A binder for this beta/gamma crystallin from Burkholderiales faced a chemically mixed site, where strands and loops placed charged, polar and hydrophobic side chains close together. Covering a hydrophobic group is usually favorable, but covering a polar one strips away water that a new partner must replace. The problem was to satisfy both kinds with one small protein.

The target sequence was: MYIHRALLCAALLASSSYAADTYVSKDEFDRIIATPFKVTNIKSGLVVEIHLKADGYATASQGYNDVGPWRRQGDNGYCVRWNKRRLEDRCVSFVKQDGKYAVTEPNGEVAWWLESAQ

The starting design, a helical minibinder of 69 residues, was: NISPEEKERDAIFMIITKEIKKYVDEKGKLPEEERIALIRLLIAMLKLAASPEAKEAIQDLIFPLHDQN

This is the structural model for those sequences.
Amino acid sequence: MYIHRALLCAALLASSSYAADTYVSKDEFDRIIATPFKVTNIKSGLVVEIHLKADGYATASQGYNDVGPWRRQGDNGYCVRWNKRRLEDRCVSFVKQDGKYAVTEPNGEVAWWLESAQ
Amino acid sequence: NISPEEKERDAIFMIITKEIKKYVDEKGKLPEEERIALIRLLIAMLKLAASPEAKEAIQDLIFPLHDQN
């Protein structure tokens, strides 16, 4: 394999679109969580409505019912200890991907589309 | 109020959710495509369920299937 093939491989890698996930700003995060919001799983289509209430409890409804204490995780995410999931906090971050709001899984994978209530 | 047809359909959904739970419990961790197929079935059942009992039974299966990994 010659220098031309190595350069073509490097050029293809260099020409790959850099699709950076951008975290939402603190102001965007605060606006979105101020009211209930819906997330839709990208693979399954499951819709869940989340409400991060000021009393310190989060609720999940629609596709799944649960409740648990929540807290902020940085400027653009939150953690919940869901009652039915109990043993550990589930933490997520809000991001922008391809011009849409989305939510990461605990492993960092973007798995849900987020529907802002406005 | 729930019609007799809706009650019969919900009873069938309760049987189906019990069989799904038994299957998942016996198999443990399922392949992703099987999990997605079960979740889509449960979503369709949830849209048709009339009683709170049937809705809750269906919902109680959906999230664990998502959370297997």
């Amino acid at each position: 394999m010659y220098i031309h093939r190595a350069l073509l491989c490097a050029a293809l890698l260099a020409s790959s679109s850099y699709a950076a996930d951008t975290y939402v700003s603190k102001d965007e995060f605060d606006r979105i969580i101020a009211t209930p919001f819906k997330v839709t799983n990208i693979k399954s289509g499951l819709v869940v409505e989340i409400h991060l209430k000021a009393d310190g409890y989060a609720t999940a409804s629609q596709g799944y019912n649960d409740v648990g204490p929540w807290r902020r995780q940085g400027d653009n995410g939150y953690c919940v200890r869901w009652n039915k999931r109990r043993l550990e906090d589930r933490c997520v971050s809000f991001v922008k991907q391809d011009g849409k709001y989305a939510v990461t899984e605990p492993n960092g994978e973007v798995a849900w589309w987020l529907e802002s209530a406005q | 109020n729930i019609s007799p047809e809706e009650k019969e359909r919900d009873a069938i959904f309760m049987i189906i959710t019990k069989e799904i739970k038994k299957y998942v419990d016996e198999k443990g961790k399922l392949p992703e495509e099987e999990r997605i197929a079960l979740i889509r079935l449960l979503i369709a059942m949830l849209k048709l369920a009339a009683s709170p009992e049937a809705k809750e039974a269906i919902q109680d299966l959906i999230f664990p299937l998502h959370d297997q990994n």

The structures and binding effects described here, however plausible, were computed and never measured. On the target, the site comprised N41, G45, L46, D66 and W112 in strands, and K43, S44, Q62, G63, Y64, N65, K84 and R85 in loops. A script made each mutant from the running best and compared it with that design. At first this was the starting design, which could not be placed reliably on the target.

Carrying L46G in helix 2, the binder was predicted to bind about as well as the running best. Glycine removes a hydrophobic side chain and usually weakens a helix, but neither design had a dependable pose, so no contacts could explain why it mattered so little. The substitution was not kept.

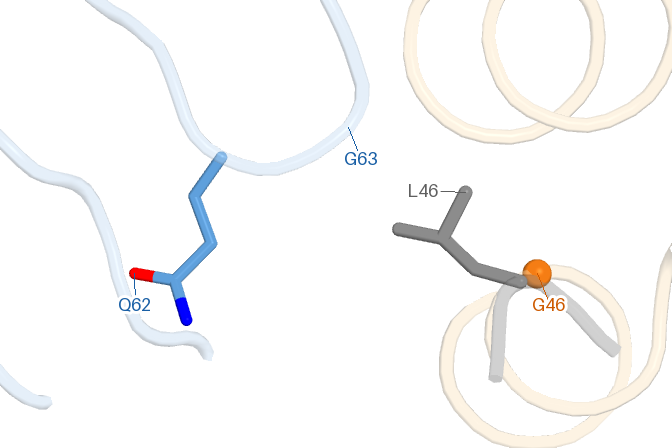
The binder's L46G substitution is shown with the old side chain in gray, the new residue in orange, and target residues Q62 and G63 in blue. Throughout, dashed lines are the polar contacts of just the one model drawn; the text goes by what most predictions agree on, which may be fewer bonds.

Once H66K was introduced into helix 3, the binder held the target more loosely in the prediction. A compact ring had given way to a long, positively charged chain. The placement was uncertain both before and after, which left the cause open.

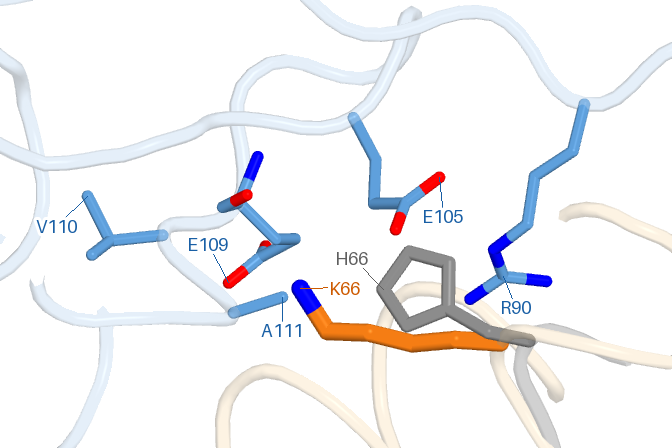
H66K is shown with target residues R90, E105, E109, V110 and A111, the old binder being superimposed on the new pose.

With F63D in place in helix 3, predicted binding fell. Aspartate is costly to bury and is a poor helix former. Either property might have contributed, but there was no trustworthy complex in which to check.

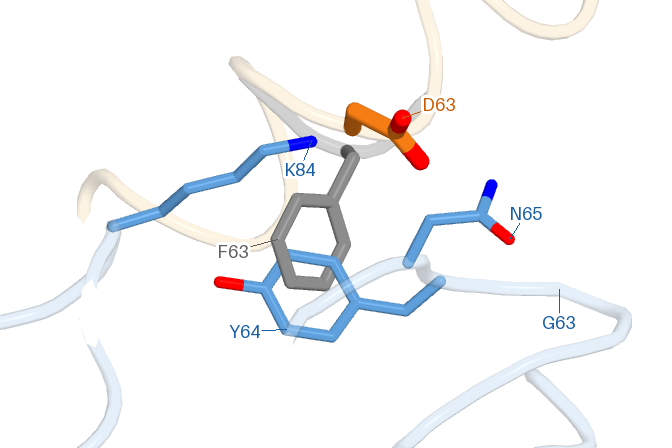
F63D is shown with target residues G63, Y64, N65 and K84, the old binder being superimposed on the new pose.

For I62N, also in helix 3, the computed verdict was a loss. The substitution exchanged a branched hydrocarbon for a small polar amide. Losing hydrophobic surface was a possible cause, although neither design was positioned firmly enough to identify a lost contact.

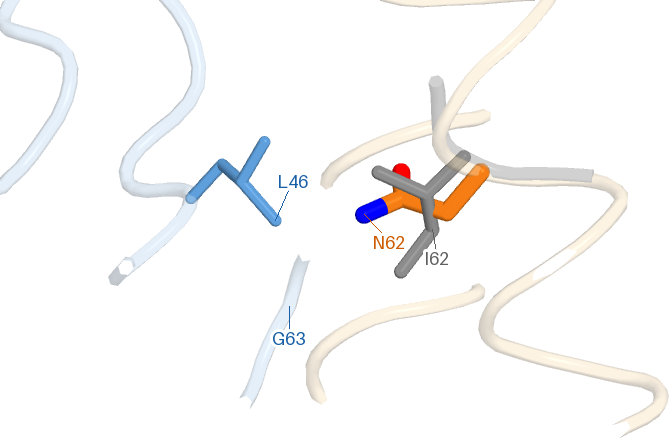
I62N is shown with target residues L46 and G63, the old binder being superimposed on the new pose.

The mutant combining R40L in helix 2 with H66D in helix 3 was predicted to engage the target less strongly than the running best did. Both substitutions shifted the binder's charge in the negative direction. Their effects could not be separated, and the binding mode remained unresolved.

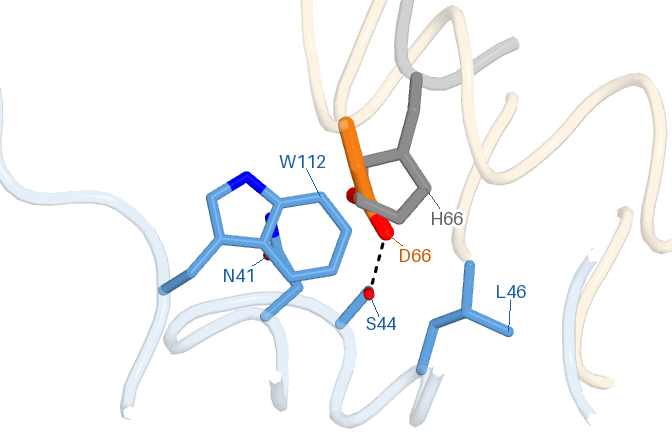
H66D is shown with target residues N41, S44, L46 and W112.

The K22D mutant was expected to bind about as well as the running best. It reversed a charge in helix 1, with no reliable pose before or after. The result suggested that this charge mattered little, and the starting design remained the running best.

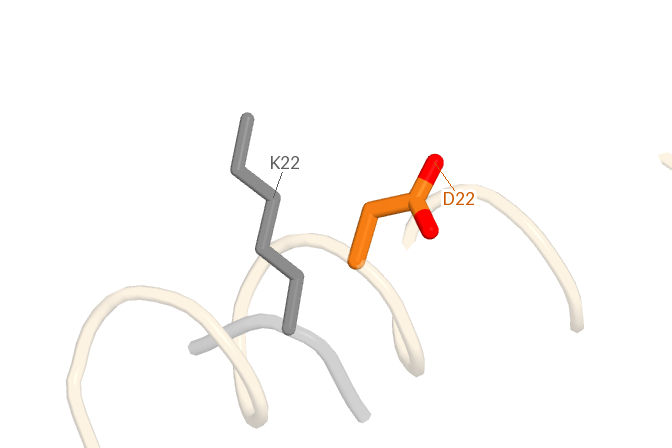
K22D is shown with no target residue near enough to be drawn.

Carrying F63Q, the binder was predicted to bind far better than the running best. A well-defined complex now emerged, in which Q63 on helix 3 lay against target Y64 and K84 and formed a hydrogen bond with target D66. Glutamine offers two methylene groups for packing and a neutral amide that can donate a hydrogen bond to a carboxylate. This plausibly explained its advantage, since phenylalanine cannot make that bond and the aspartate tried earlier would have brought like charges together. F63Q was carried forward.

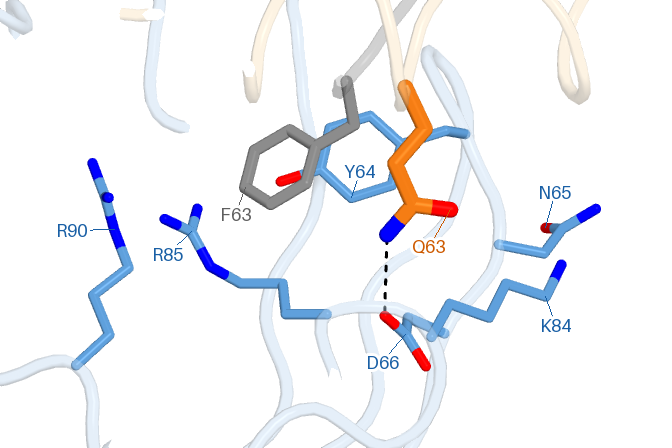
F63Q is shown with target residues Y64, N65, D66, K84, R85 and R90.

Once E32D in helix 2 and D67N in helix 3 were introduced, the modelled binding became looser. Binder E32 had formed a salt bridge with target K43, whereas the shorter D32 made no lasting contact. Binder D67 had rested against target R85 in another salt bridge; N67 kept the packing and made a hydrogen bond, but lacked the charge. Elsewhere, the bridge from binder D60 to target K84 also disappeared. Weaker charge pairing was the likely cause, though neither substitution could be blamed alone.

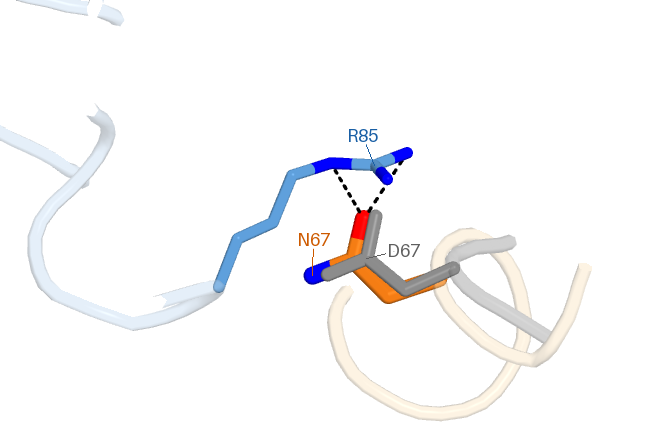
D67N is shown with target residue R85.

With I36A and D67G in place, predicted binding fell steeply. In the running best, I36 on helix 2 had packed against target K43, while D67 on helix 3 had paired with target R85. The mutant could no longer be placed with confidence. Trimming both side chains probably removed support from both helices at once, and glycine may also have frayed the end of helix 3, but the share of each was unknown.

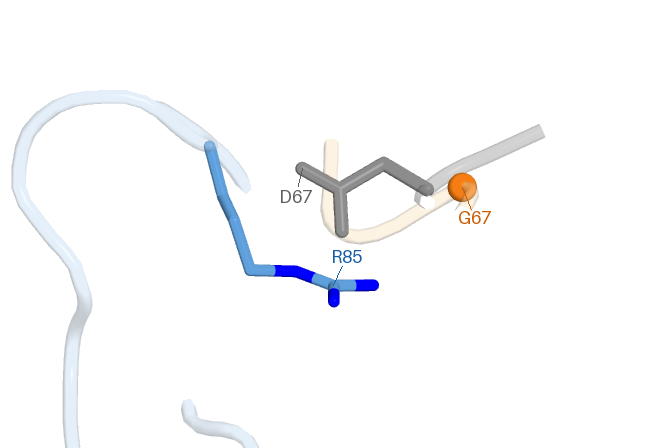
D67G is shown with target residue R85, the mutant being superimposed on the earlier design's pose.

For H66F, the computed verdict was a loss. Binder H66 had sat against target L46 and W112, and phenylalanine retained both while also reaching target N41. An aromatic hydrocarbon might seem well suited to leucine and tryptophan, and the contacts alone did not explain the result. Perhaps the ring was too bulky, or the position benefited from some polarity. Touching more of the target did not ensure a better prediction.

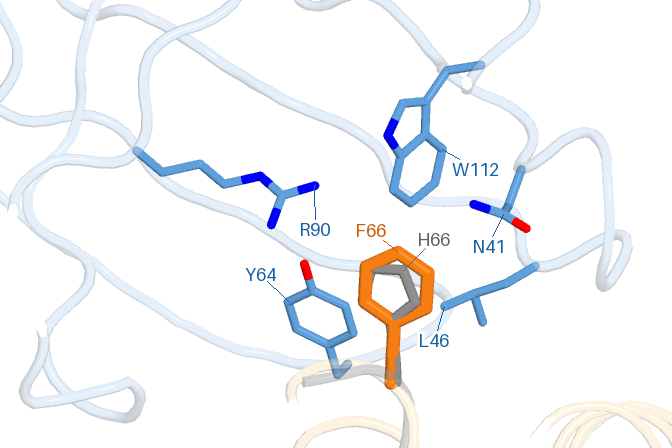
H66F is shown with target residues N41, L46, Y64, R90 and W112.

The mutant combining A57K and P64V, both in helix 3, was predicted to engage the target more strongly than the running best did. Neither position made a persistent target contact before or after, so the effect appeared indirect. Proline lacks the backbone amide hydrogen needed within a helix, and valine may have allowed a more regular backbone beside binder Q63. The added lysine could also have contributed, as the two were never tested apart. Both joined F63Q in the running best.

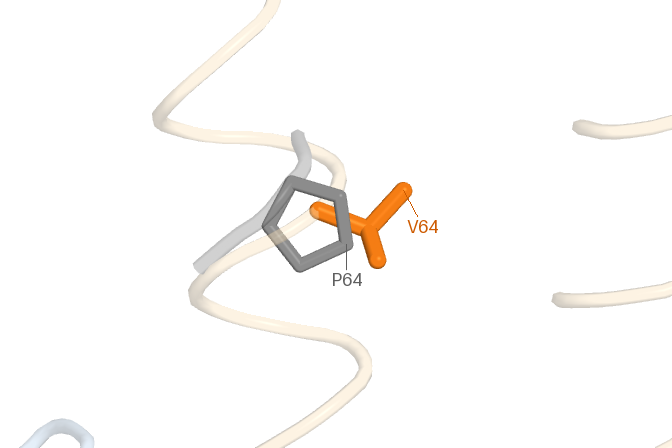
P64V is shown with no target residue near enough to be drawn.

The mutant bearing R40Q and D67A was expected to bind less tightly than the running best. Binder R40 had made a hydrogen bond to the backbone of target K43, but the shorter Q40 only grazed target K43 and S44. On helix 3, alanine gave up the salt bridge to target R85 and scarcely reached that residue. Either lost polar interaction could have accounted for the decline, and the pair was discarded.

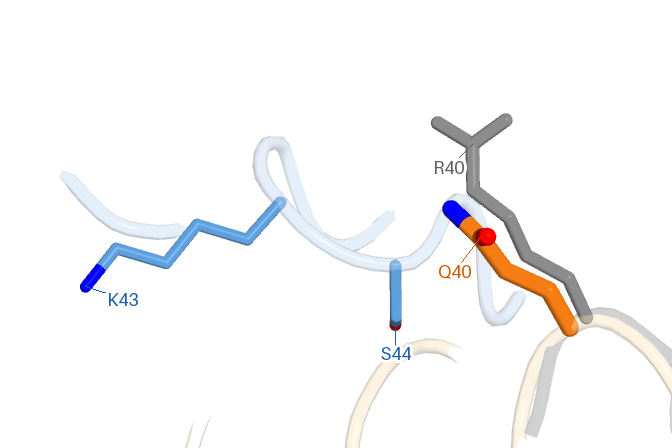
R40Q is shown with target residues K43 and S44.

Carrying Q63S, the binder was predicted to bind worse than the running best. Serine still touched target Y64, but lost glutamine's packing against target K84 and its hydrogen bond to target D66. This single substitution suggested that polarity was not enough at position 63: the side chain also needed the length to deliver its polar group to a partner.

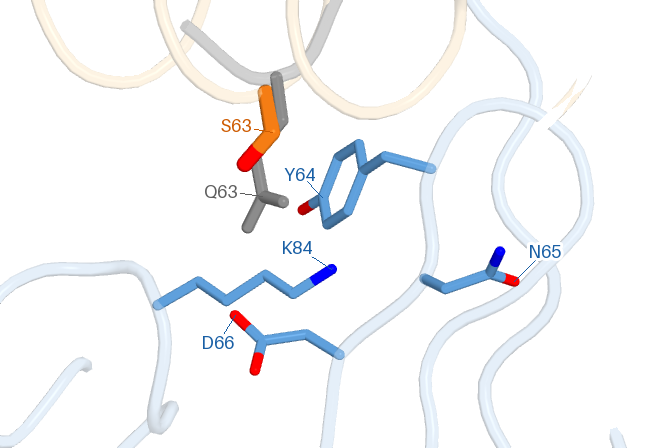
Q63S is shown with target residues Y64, N65, D66 and K84.

Once I39L in helix 2 and D67F in helix 3 were introduced, the binder was predicted to hold the target much as before. Leucine settled against target S44, which isoleucine had only brushed. Phenylalanine lost the salt bridge to target R85 but spread across target L46, Y64, R85 and W112. The neighbors adjusted too: binder I43 met target S44, and binder H66 gained packing with target N41 and a hydrogen bond to S44. However, binder Q63 lost its hydrogen bond to target D66. The gains and losses apparently cancelled, and the running best stayed unchanged.

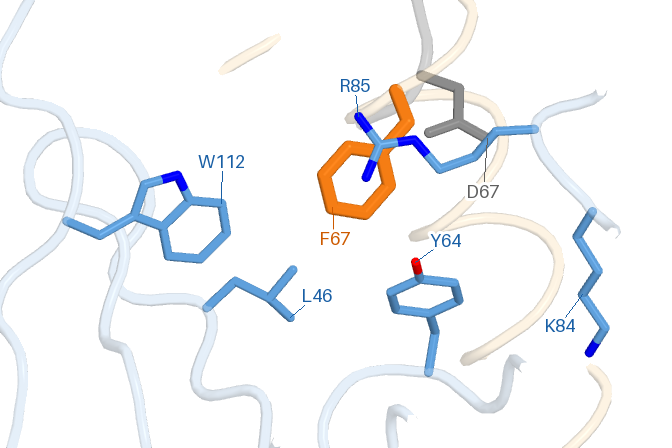
D67F is shown with target residues L46, Y64, K84, R85 and W112.

With I39K and R40M in place in helix 2, predicted binding fell sharply. Binder I39 had lightly touched target S44, and R40 had bonded to the backbone of target K43; the mutant had no dependable pose. Methionine cannot reproduce arginine's hydrogen bonding, and the new lysine may have put a positive charge unfavorably near target K43. The paired substitutions did not distinguish these explanations.

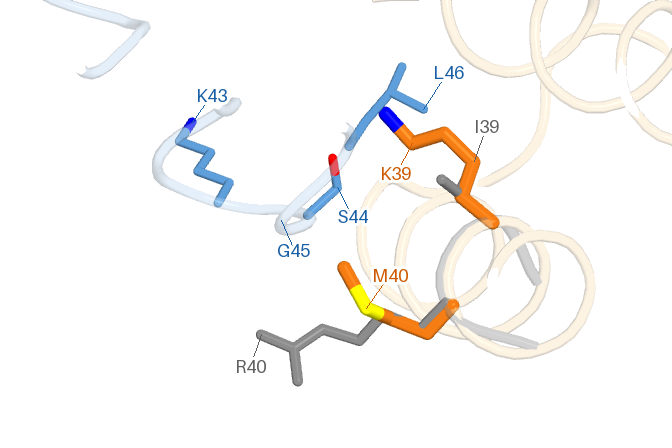
R40M and I39K are shown with target residues K43, S44, G45 and L46, the mutant being superimposed on the earlier design's pose.

For H66N, the computed verdict was a large gain. In the running best, H66 had contacted target L46, Y64 and W112. Asparagine kept only L46 and W112, with no new hydrogen bond evident, so the contacts did not account for the improvement. One inference was that a small, neutral, polar side chain fitted this spot more comfortably. That agreed with the losses for the larger phenylalanine and, in the starting design, for charged lysine and aspartate, although aspartate had been tested only alongside R40L. H66N was carried forward.

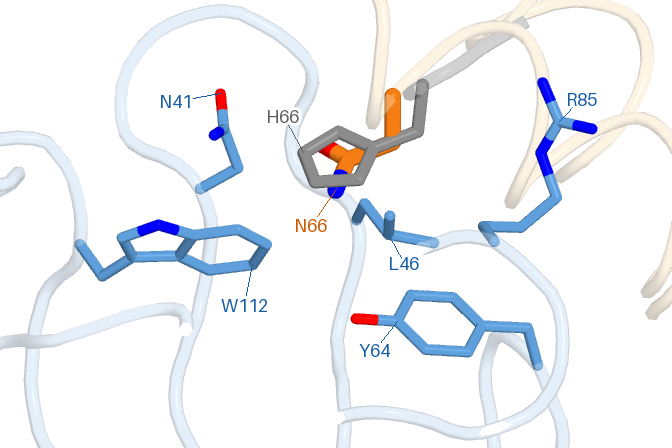
H66N is shown with target residues N41, L46, Y64, R85 and W112.

The I36Q mutant was predicted to engage the target far less strongly than the running best did. I36 on helix 2 had nestled against target K43 and S44, and with glutamine there the complex became uncertain. Lysine has a long hydrocarbon stem beneath its charge, which a branched hydrophobic residue probably covered better than a flexible amide could. The earlier large loss with I36A fitted this reading, though D67G had accompanied it. Isoleucine was retained.

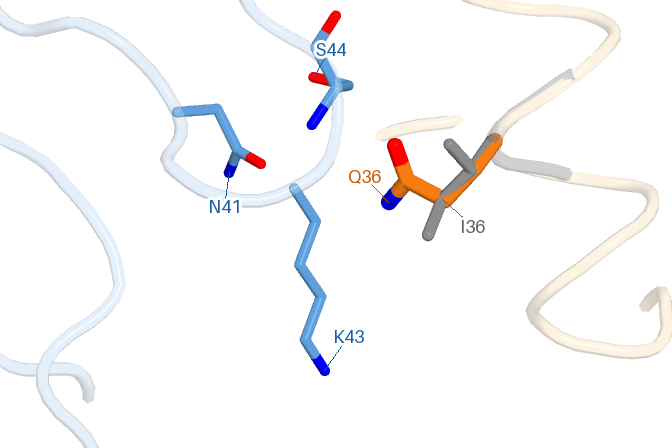
I36Q is shown with target residues N41, K43 and S44, the mutant being superimposed on the earlier design's pose.

The best design overall carried A57K, F63Q, P64V and H66N. It had a confidently modelled interface and was predicted to bind far better than the starting design.

Its sequence was: NISPEEKERDAIFMIITKEIKKYVDEKGKLPEEERIALIRLLIAMLKLAASPEAKEKIQDLIQVLNDQN

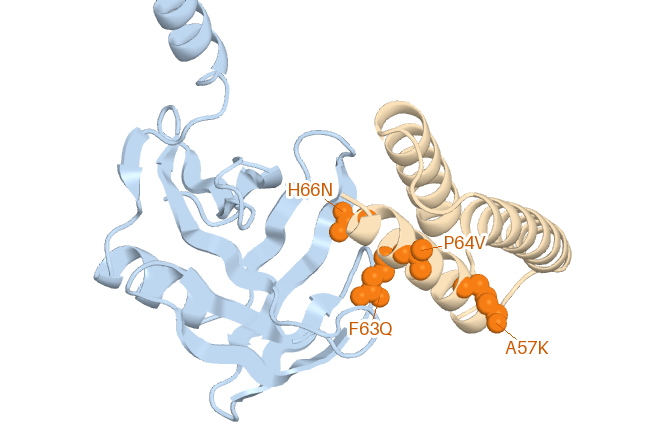
The whole final complex is shown with the target in pale blue, the binder in pale orange, and the side chains that differ from the start as orange spheres.

Taken together, the predictions favored a binder that met this target with two helices. On helix 3, the clearest preferences were for neutral amides of different lengths: glutamine at 63, long enough to reach target D66 while lying against Y64 and K84, and a compact asparagine at 66 against target L46 and W112. Binder D60 and D67 supplied negative charges for target K84 and R85, although phenylalanine at 67 was tolerated alongside I39L. Binder Q59 formed hydrogen bonds with target N65 and the backbone of Q62, and hydrophobic I62 covered target L46. Lysine at 57 and valine at 64 were favored as a pair, with V64 touching target R85 in the final complex.

On helix 2, the predictions favored keeping hydrophobic I36 against target K43 and S44, with binder I39 and I43 adding packing on target S44 and L46, respectively. Binder E32 reached the charge of target K43 and binder R40 its backbone, though the evidence for these long side chains came only from double mutants. The choices to avoid, according to the predictions, were phenylalanine or a short polar residue at 63, a bulky or charged residue at 66, a polar replacement for isoleucine at 36, and combinations that gave up interactions with target K43 and R85 without supplying new ones.